The target is a phage tail assembly protein.

Target sequence: MTERTTETEITFMHPFHLKSLSEPLEAGTYRLVVDEELIEGLSFTAYRRVATHLELPAISVAMTRRQFLQVSSAEIDEALVRDAANMDAGAQ

Starting nanobody binder, numbered sequentially along the chain: EVQLVESGGGLVQPGRSLTLSCAASGFISSLNVMGWYRQAPGKQRELVAAILSGATNYADSVKGRFTISRDNAKNSIYLQMNSLRPEDTALYYCAALLESTPKPYWGQGTQVTVSS

The predicted pose of the binder on its target:
Amino acid sequence: MTERTTETEITFMHPFHLKSLSEPLEAGTYRLVVDEELIEGLSFTAYRRVATHLELPAISVAMTRRQFLQVSSAEIDEALVRDAANMDAGAQ
Amino acid sequence: EVQLVESGGGLVQPGRSLTLSCAASGFISSLNVMGWYRQAPGKQRELVAAILSGATNYADSVKGRFTISRDNAKNSIYLQMNSLRPEDTALYYCAALLESTPKPYWGQGTQVTVSS
Repeated sequence: MTERTTETEITFMHPFHLKSLSEPLEAGTYRLVVDEELIEGLSFTAYRRVATHLELPAISVAMTRRQFLQVSSAEIDEALVRDAANMDAGAQ
Repeated sequence: EVQLVESGGGLVQPGRSLTLSCAASGFISSLNVMGWYRQAPGKQRELVAAILSGATNYADSVKGRFTISRDNAKNSIYLQMNSLRPEDTALYYCAALLESTPKPYWGQGTQVTVSS
């Protein structure tokens, strides 16, 4: 097995912005898709991350077309910590 | 099923330092944003600092004075607060946003009072 794909879900509580897009993305839960490939030449089995994609639109949005936007883990992490700044807006 | 317990609050003089701790119990993955929020009387709760992996976000009013850190082995986050000011007086909450739910988990809060 020379490649594998894993999926996880991430939630944005508020609209968020990514550098590659001119418009903000809506709040919601999104699927994050991570592609990995086998590192050859090691004495043990290991994989390296080769791509990370954010599936658009959010999981709850019904659409006939879905897009996969290539992102870095750092960009997603930064967007999530920015989203945290508004996390308590509805808690009061 | 996640519980968050803050500690380290207290009464201190302006210019002094405190370290807040938040221990999490239950299931928290490395993809969960954790952070510190504060609420002063009569004000809305506001972000102080948030952390996810190597990414951090600080309120402008605390940049350069406060540092958030995370110890995944202890399932804990910390807030080092230096050069404390009376305006930092508030109830400080630890929070965690789970990756698959829109509802954050909140601790009960720890009081920080900065008074001359």

Every structure and effect described here comes from computational prediction, not measurement.

## Trial 1: Position 99

What does E99S in the binder's CDR3 do to affinity for the target?

Prediction: It raises it, and this variant becomes the incumbent, the best design so far.

S99 keeps the backbone-to-backbone hydrogen bond with target T11, though another bond to T11 goes, as do the contacts of binder L31 with target T8 and binder A50 with target V81. These losses do not explain the gain, but removing a negative charge near target E9 might.

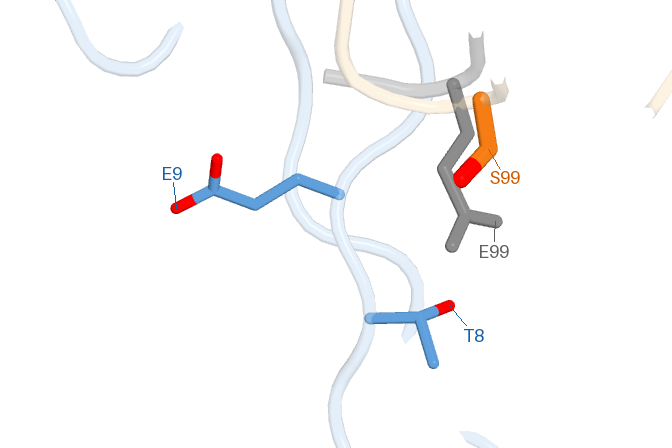
E99S near target T8 and E9, with the old side chain gray, the new one orange and target residues blue. Dashes in these pictures mark polar contacts in a single prediction; the description keeps to bonds found in a majority of the models.

## Trial 2: Position 99

Were the binder to carry S99K, how would it fare against the incumbent?

Prediction: Likely better, so K99 is carried forward.

Lysine keeps the backbone pairing with target T11 and restores the other backbone hydrogen bond to it. Glutamate makes those bonds too, so charge may be the difference: near target E9, positive ranks above neutral, and neutral above negative.

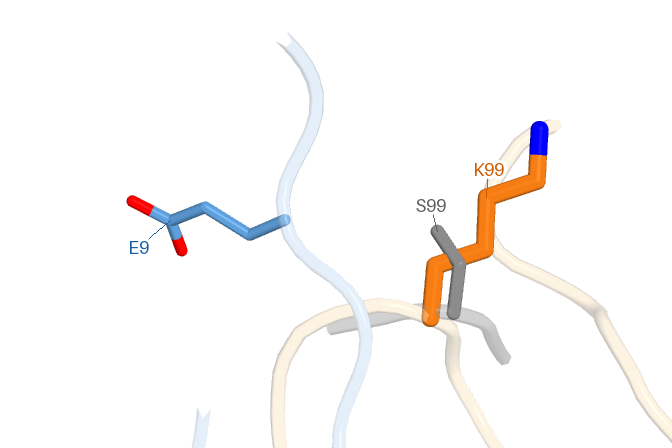
S99K beside target E9.

## Trial 3: Position 97

How would binding shift if the binder took on L97V in CDR3?

Prediction: It would probably weaken sharply, so L97 stays.

Leucine rests against target M13 and M87, whereas the shorter valine reaches only M87. Spanning these nonpolar methionines appears to matter.

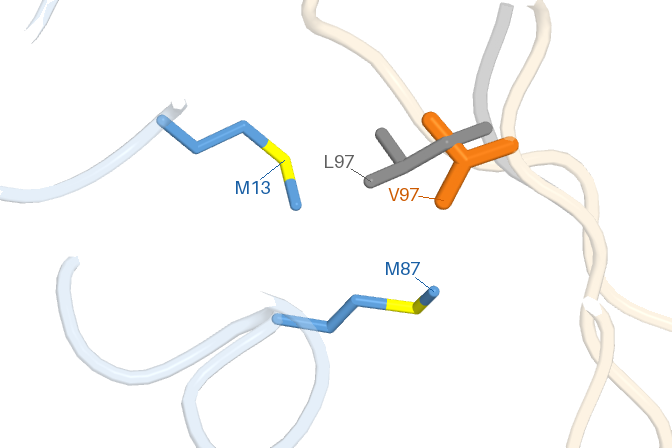
L97V with target M13 and M87.

## Trial 4: Position 96

What does A96L in CDR3 do to affinity?

Prediction: It reduces it, and the incumbent stands.

Neither residue touches the target consistently. Binder R45 and L97 gain contacts with target A89 and A84, respectively, while binder P102 loses target T11. The extra bulk may act indirectly by nudging the loop.

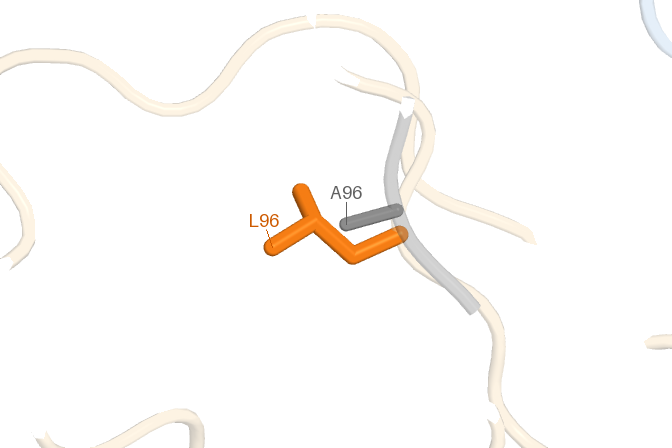
A96L, with no target residue close enough to draw.

## Trial 5: Position 57

How would a binder carrying N57L in CDR2 compare with the incumbent?

Prediction: Likely far worse, so N57 stays.

Asparagine lies against target V81 and hydrogen-bonds to its backbone. Leucine keeps the contact but cannot make the bond, and binder A55 also loses touch with V81. New contacts elsewhere, with target A84 and A89, apparently cannot replace this polar anchor.

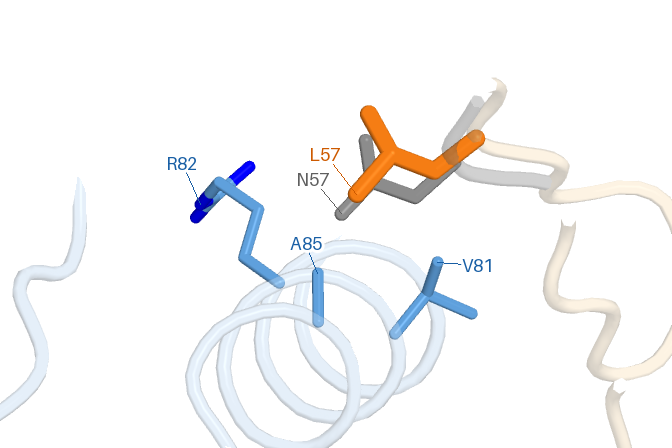
N57L with target V81, R82 and A85.

## Trial 6: Position 33

How would binding respond to V33I in CDR1?

Prediction: It would probably weaken, so V33 stays.

Valine meets both L80 and V81 on the target's helix, while isoleucine meets only L80. The longer side chain may spoil a snug fit. Gains elsewhere, including a salt bridge from binder K99 to target D77, do not compensate.

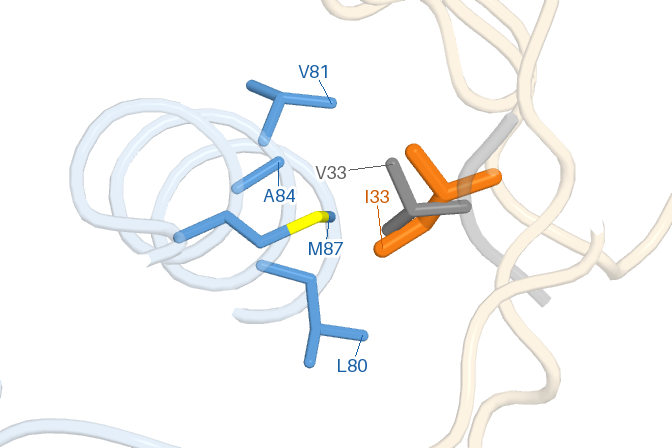
V33I with target L80, V81, A84 and M87.

## Trial 7: Position 57

What does N57F do to affinity?

Prediction: It reduces it greatly, and the incumbent stands.

This variant cannot be placed reliably on the target, so its contacts are unknown. Like leucine, phenylalanine has no side-chain group that could bond to the backbone of target V81, which supports a role for asparagine's amide.

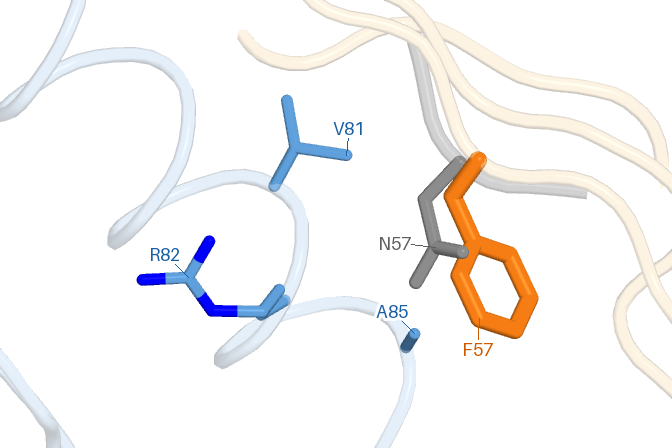
N57F with target V81, R82 and A85.

## Trial 8: Position 102

Were the binder to carry P102E in CDR3, how would it fare?

Prediction: Likely worse than the incumbent, so P102 stays.

Proline sits against target T11, but glutamate only grazes T11 and M13. A flexible, charged side chain may be poorly suited to this small, partly nonpolar patch.

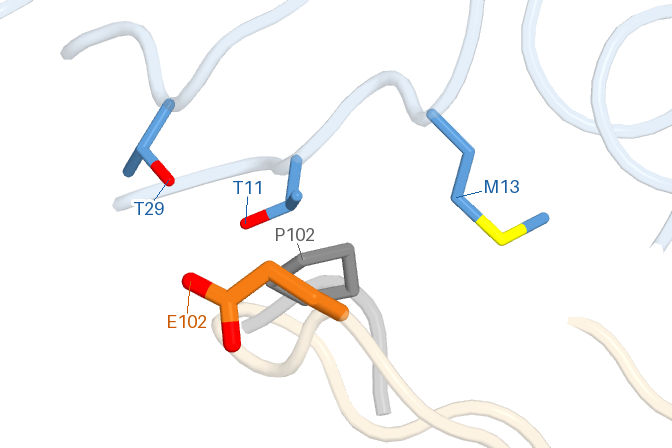
P102E with target T11, M13 and T29.

## Trial 9: Position 97

How would binding shift with L97D?

Prediction: It would probably weaken sharply, and the change is dropped.

Leucine's contacts with target M13 and M87 vanish, and aspartate finds no lasting partner. The binder shifts on the target, and its P102 loses target T11. Together with valine, this suggests that the position needs both reach and nonpolar character.

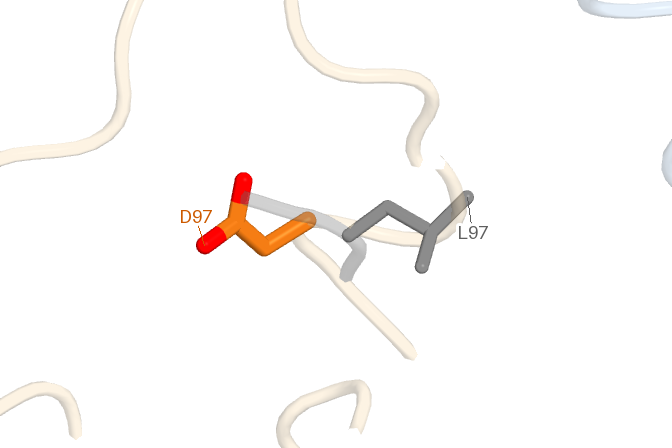
L97D, with the old binder laid onto the new pose and no target residue close enough to draw.

## Trial 10: Position 55

What effect does A55R in CDR2 have on affinity?

Prediction: It lowers it greatly, so A55 stays.

Alanine nestles against target D77, E78 and V81. The acidic neighbors might seem to invite arginine, yet no dependable bound arrangement emerges. There is probably too little room for so long a side chain.

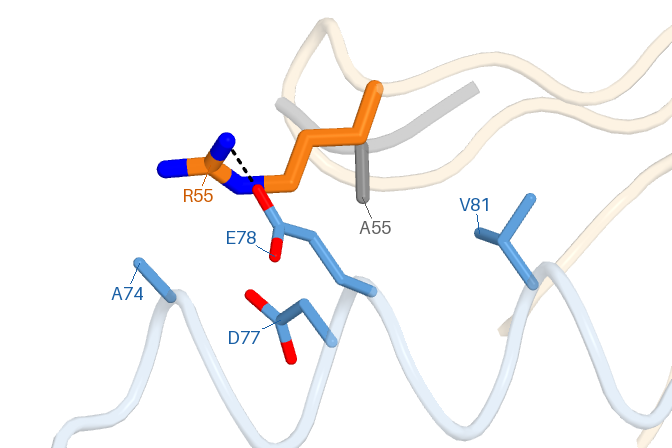
A55R with target A74, D77, E78 and V81.

## Trial 11: Position 50

With A50F in CDR2, how would the binder compare with the incumbent?

Prediction: Likely far worse, so A50 stays.

Alanine only brushes target V81 and A84, and with phenylalanine the binder's placement becomes uncertain. Light contact need not mean spare room: the ring may crowd the target's helix.

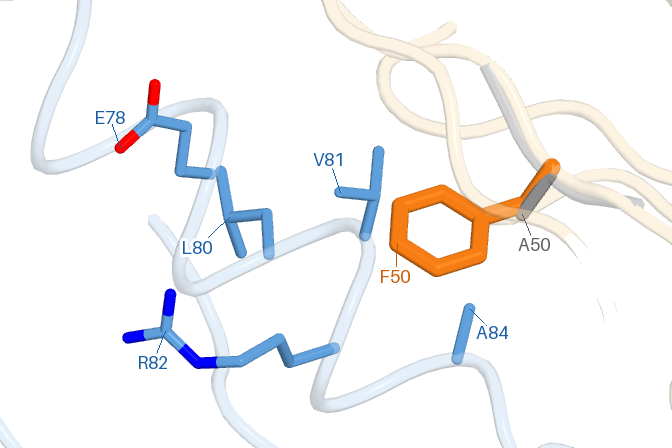
A50F laid onto the earlier design's pose, with target E78, L80, V81, R82 and A84.

## Trial 12: Position 53

How would binding shift if the binder took on S53D in CDR2?

Prediction: It would probably weaken greatly, so S53 stays.

Serine hydrogen-bonds to target D77. The variant yields no trustworthy complex to inspect, but replacing a hydrogen-bond donor with a negative charge plausibly repels D77.

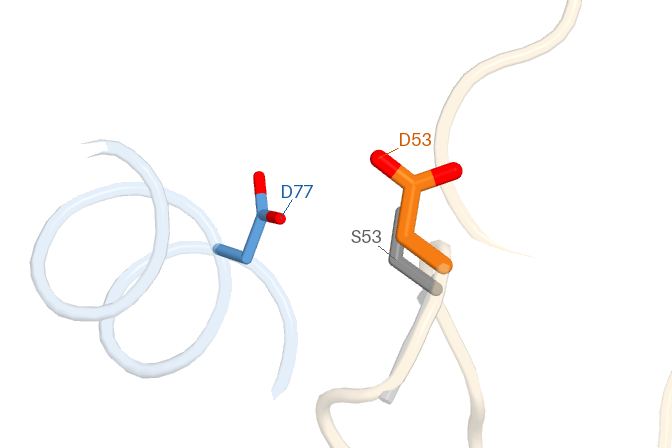
S53D beside target D77.

## Trial 13: Position 100

What does S100Y in CDR3 do to affinity?

Prediction: It leaves it about the same, and the incumbent keeps S100.

Both serine and tyrosine lean against target E9. The ring seems to be accommodated, but it finds no new partner.

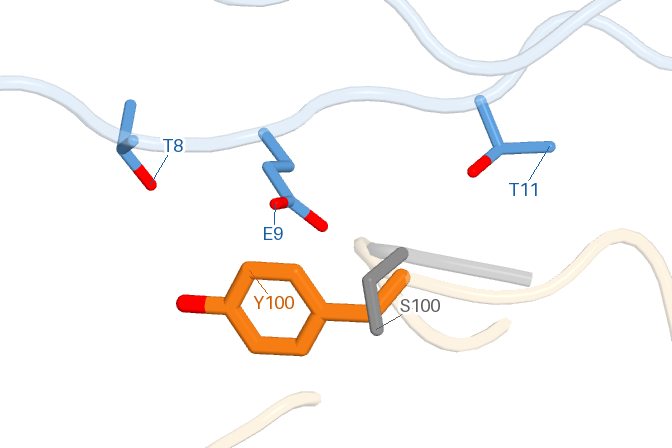
S100Y with target T8, E9 and T11.

## Trial 14: Position 32

Were the binder to carry N32I in CDR1, how would it fare?

Prediction: Likely far worse than the incumbent, so N32 stays.

Both residues merely skim target L80, so the contacts do not explain the drop. Asparagine may help shape the binder's own loop.

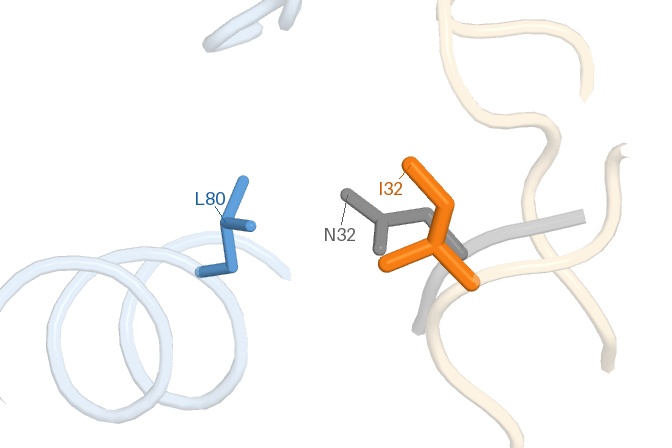
N32I near target L80.

## Trial 15: Position 102

How would binding respond to P102T?

Prediction: It would probably not shift, and the incumbent keeps P102.

Threonine preserves proline's contact with target T11 and adds M13. Set beside glutamate, this suggests that a compact, uncharged residue suffices, with or without proline's ring.

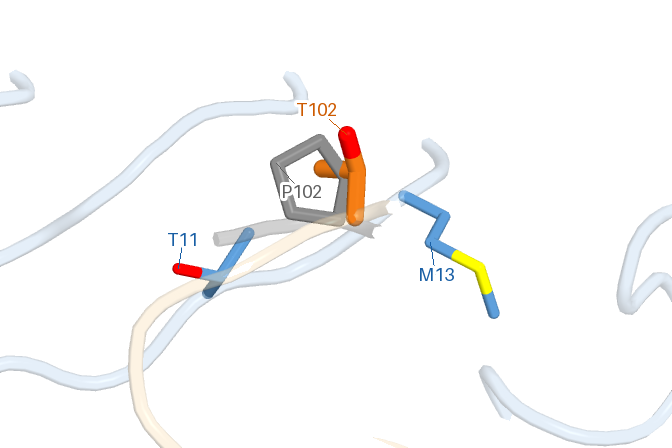
P102T with target T11 and M13.

## Trial 16: Position 104

What does P104R in CDR3 do to affinity?

Prediction: It raises it greatly, and R104 joins the incumbent.

Proline touches target M87. Arginine instead lies along target M13 and hydrogen-bonds to the backbone of A84 and N86. It probably suits the end of this helix, where exposed carbonyl oxygens welcome a positively charged donor.

Elsewhere, binder A50 and L97 gain contacts with target V81 and A84, respectively. Binder S100 gains a hydrogen bond to target E9, while binder S53 loses its bond to target D77.

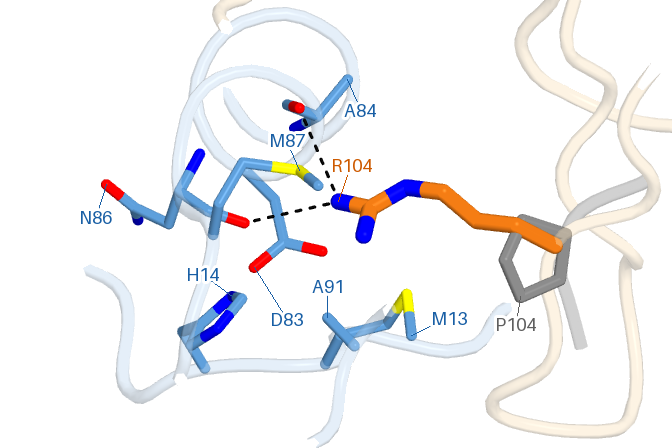
P104R with target M13, H14, D83, A84, N86, M87 and A91.

## The resulting design

The best design overall carries E99K/P104R. It is predicted to bind far better than the starting design, with a confidently modelled interface.

Final sequence: EVQLVESGGGLVQPGRSLTLSCAASGFISSLNVMGWYRQAPGKQRELVAAILSGATNYADSVKGRFTISRDNAKNSIYLQMNSLRPEDTALYYCAALLKSTPKRYWGQGTQVTVSS

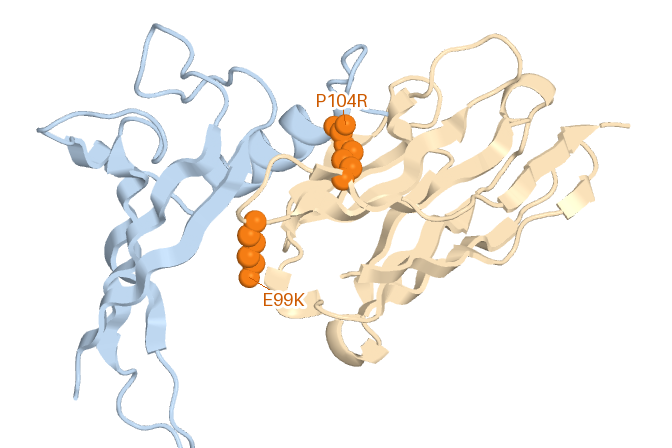
The final complex, with the target pale blue, the binder pale orange and the E99K/P104R side chains as orange spheres.

## What this target wants

Against the target's helix from D77 to A85, the predictions favor a close fit: alanine at binder positions 50 and 55, valine at 33, and asparagine at 57 to bond with the backbone of target V81. They also favor keeping binder N32 and S53. Binder Y37, L47, L52 and W106 contribute modelled contacts, though no trial varies them.

In CDR3, the predictions favor a nonpolar side chain at 97 long enough to reach target M13, lysine at 99 with its backbone paired to the target's strand, and arginine at 104 to engage the end of the helix. Binder position 100 tolerates tyrosine and 102 tolerates threonine, without clear gain.

The predictions argue against added bulk at binder positions 33, 50, 55 and 96, nonpolar replacements at 32 and 57, and acidic side chains at 53, 97, 99 and 102.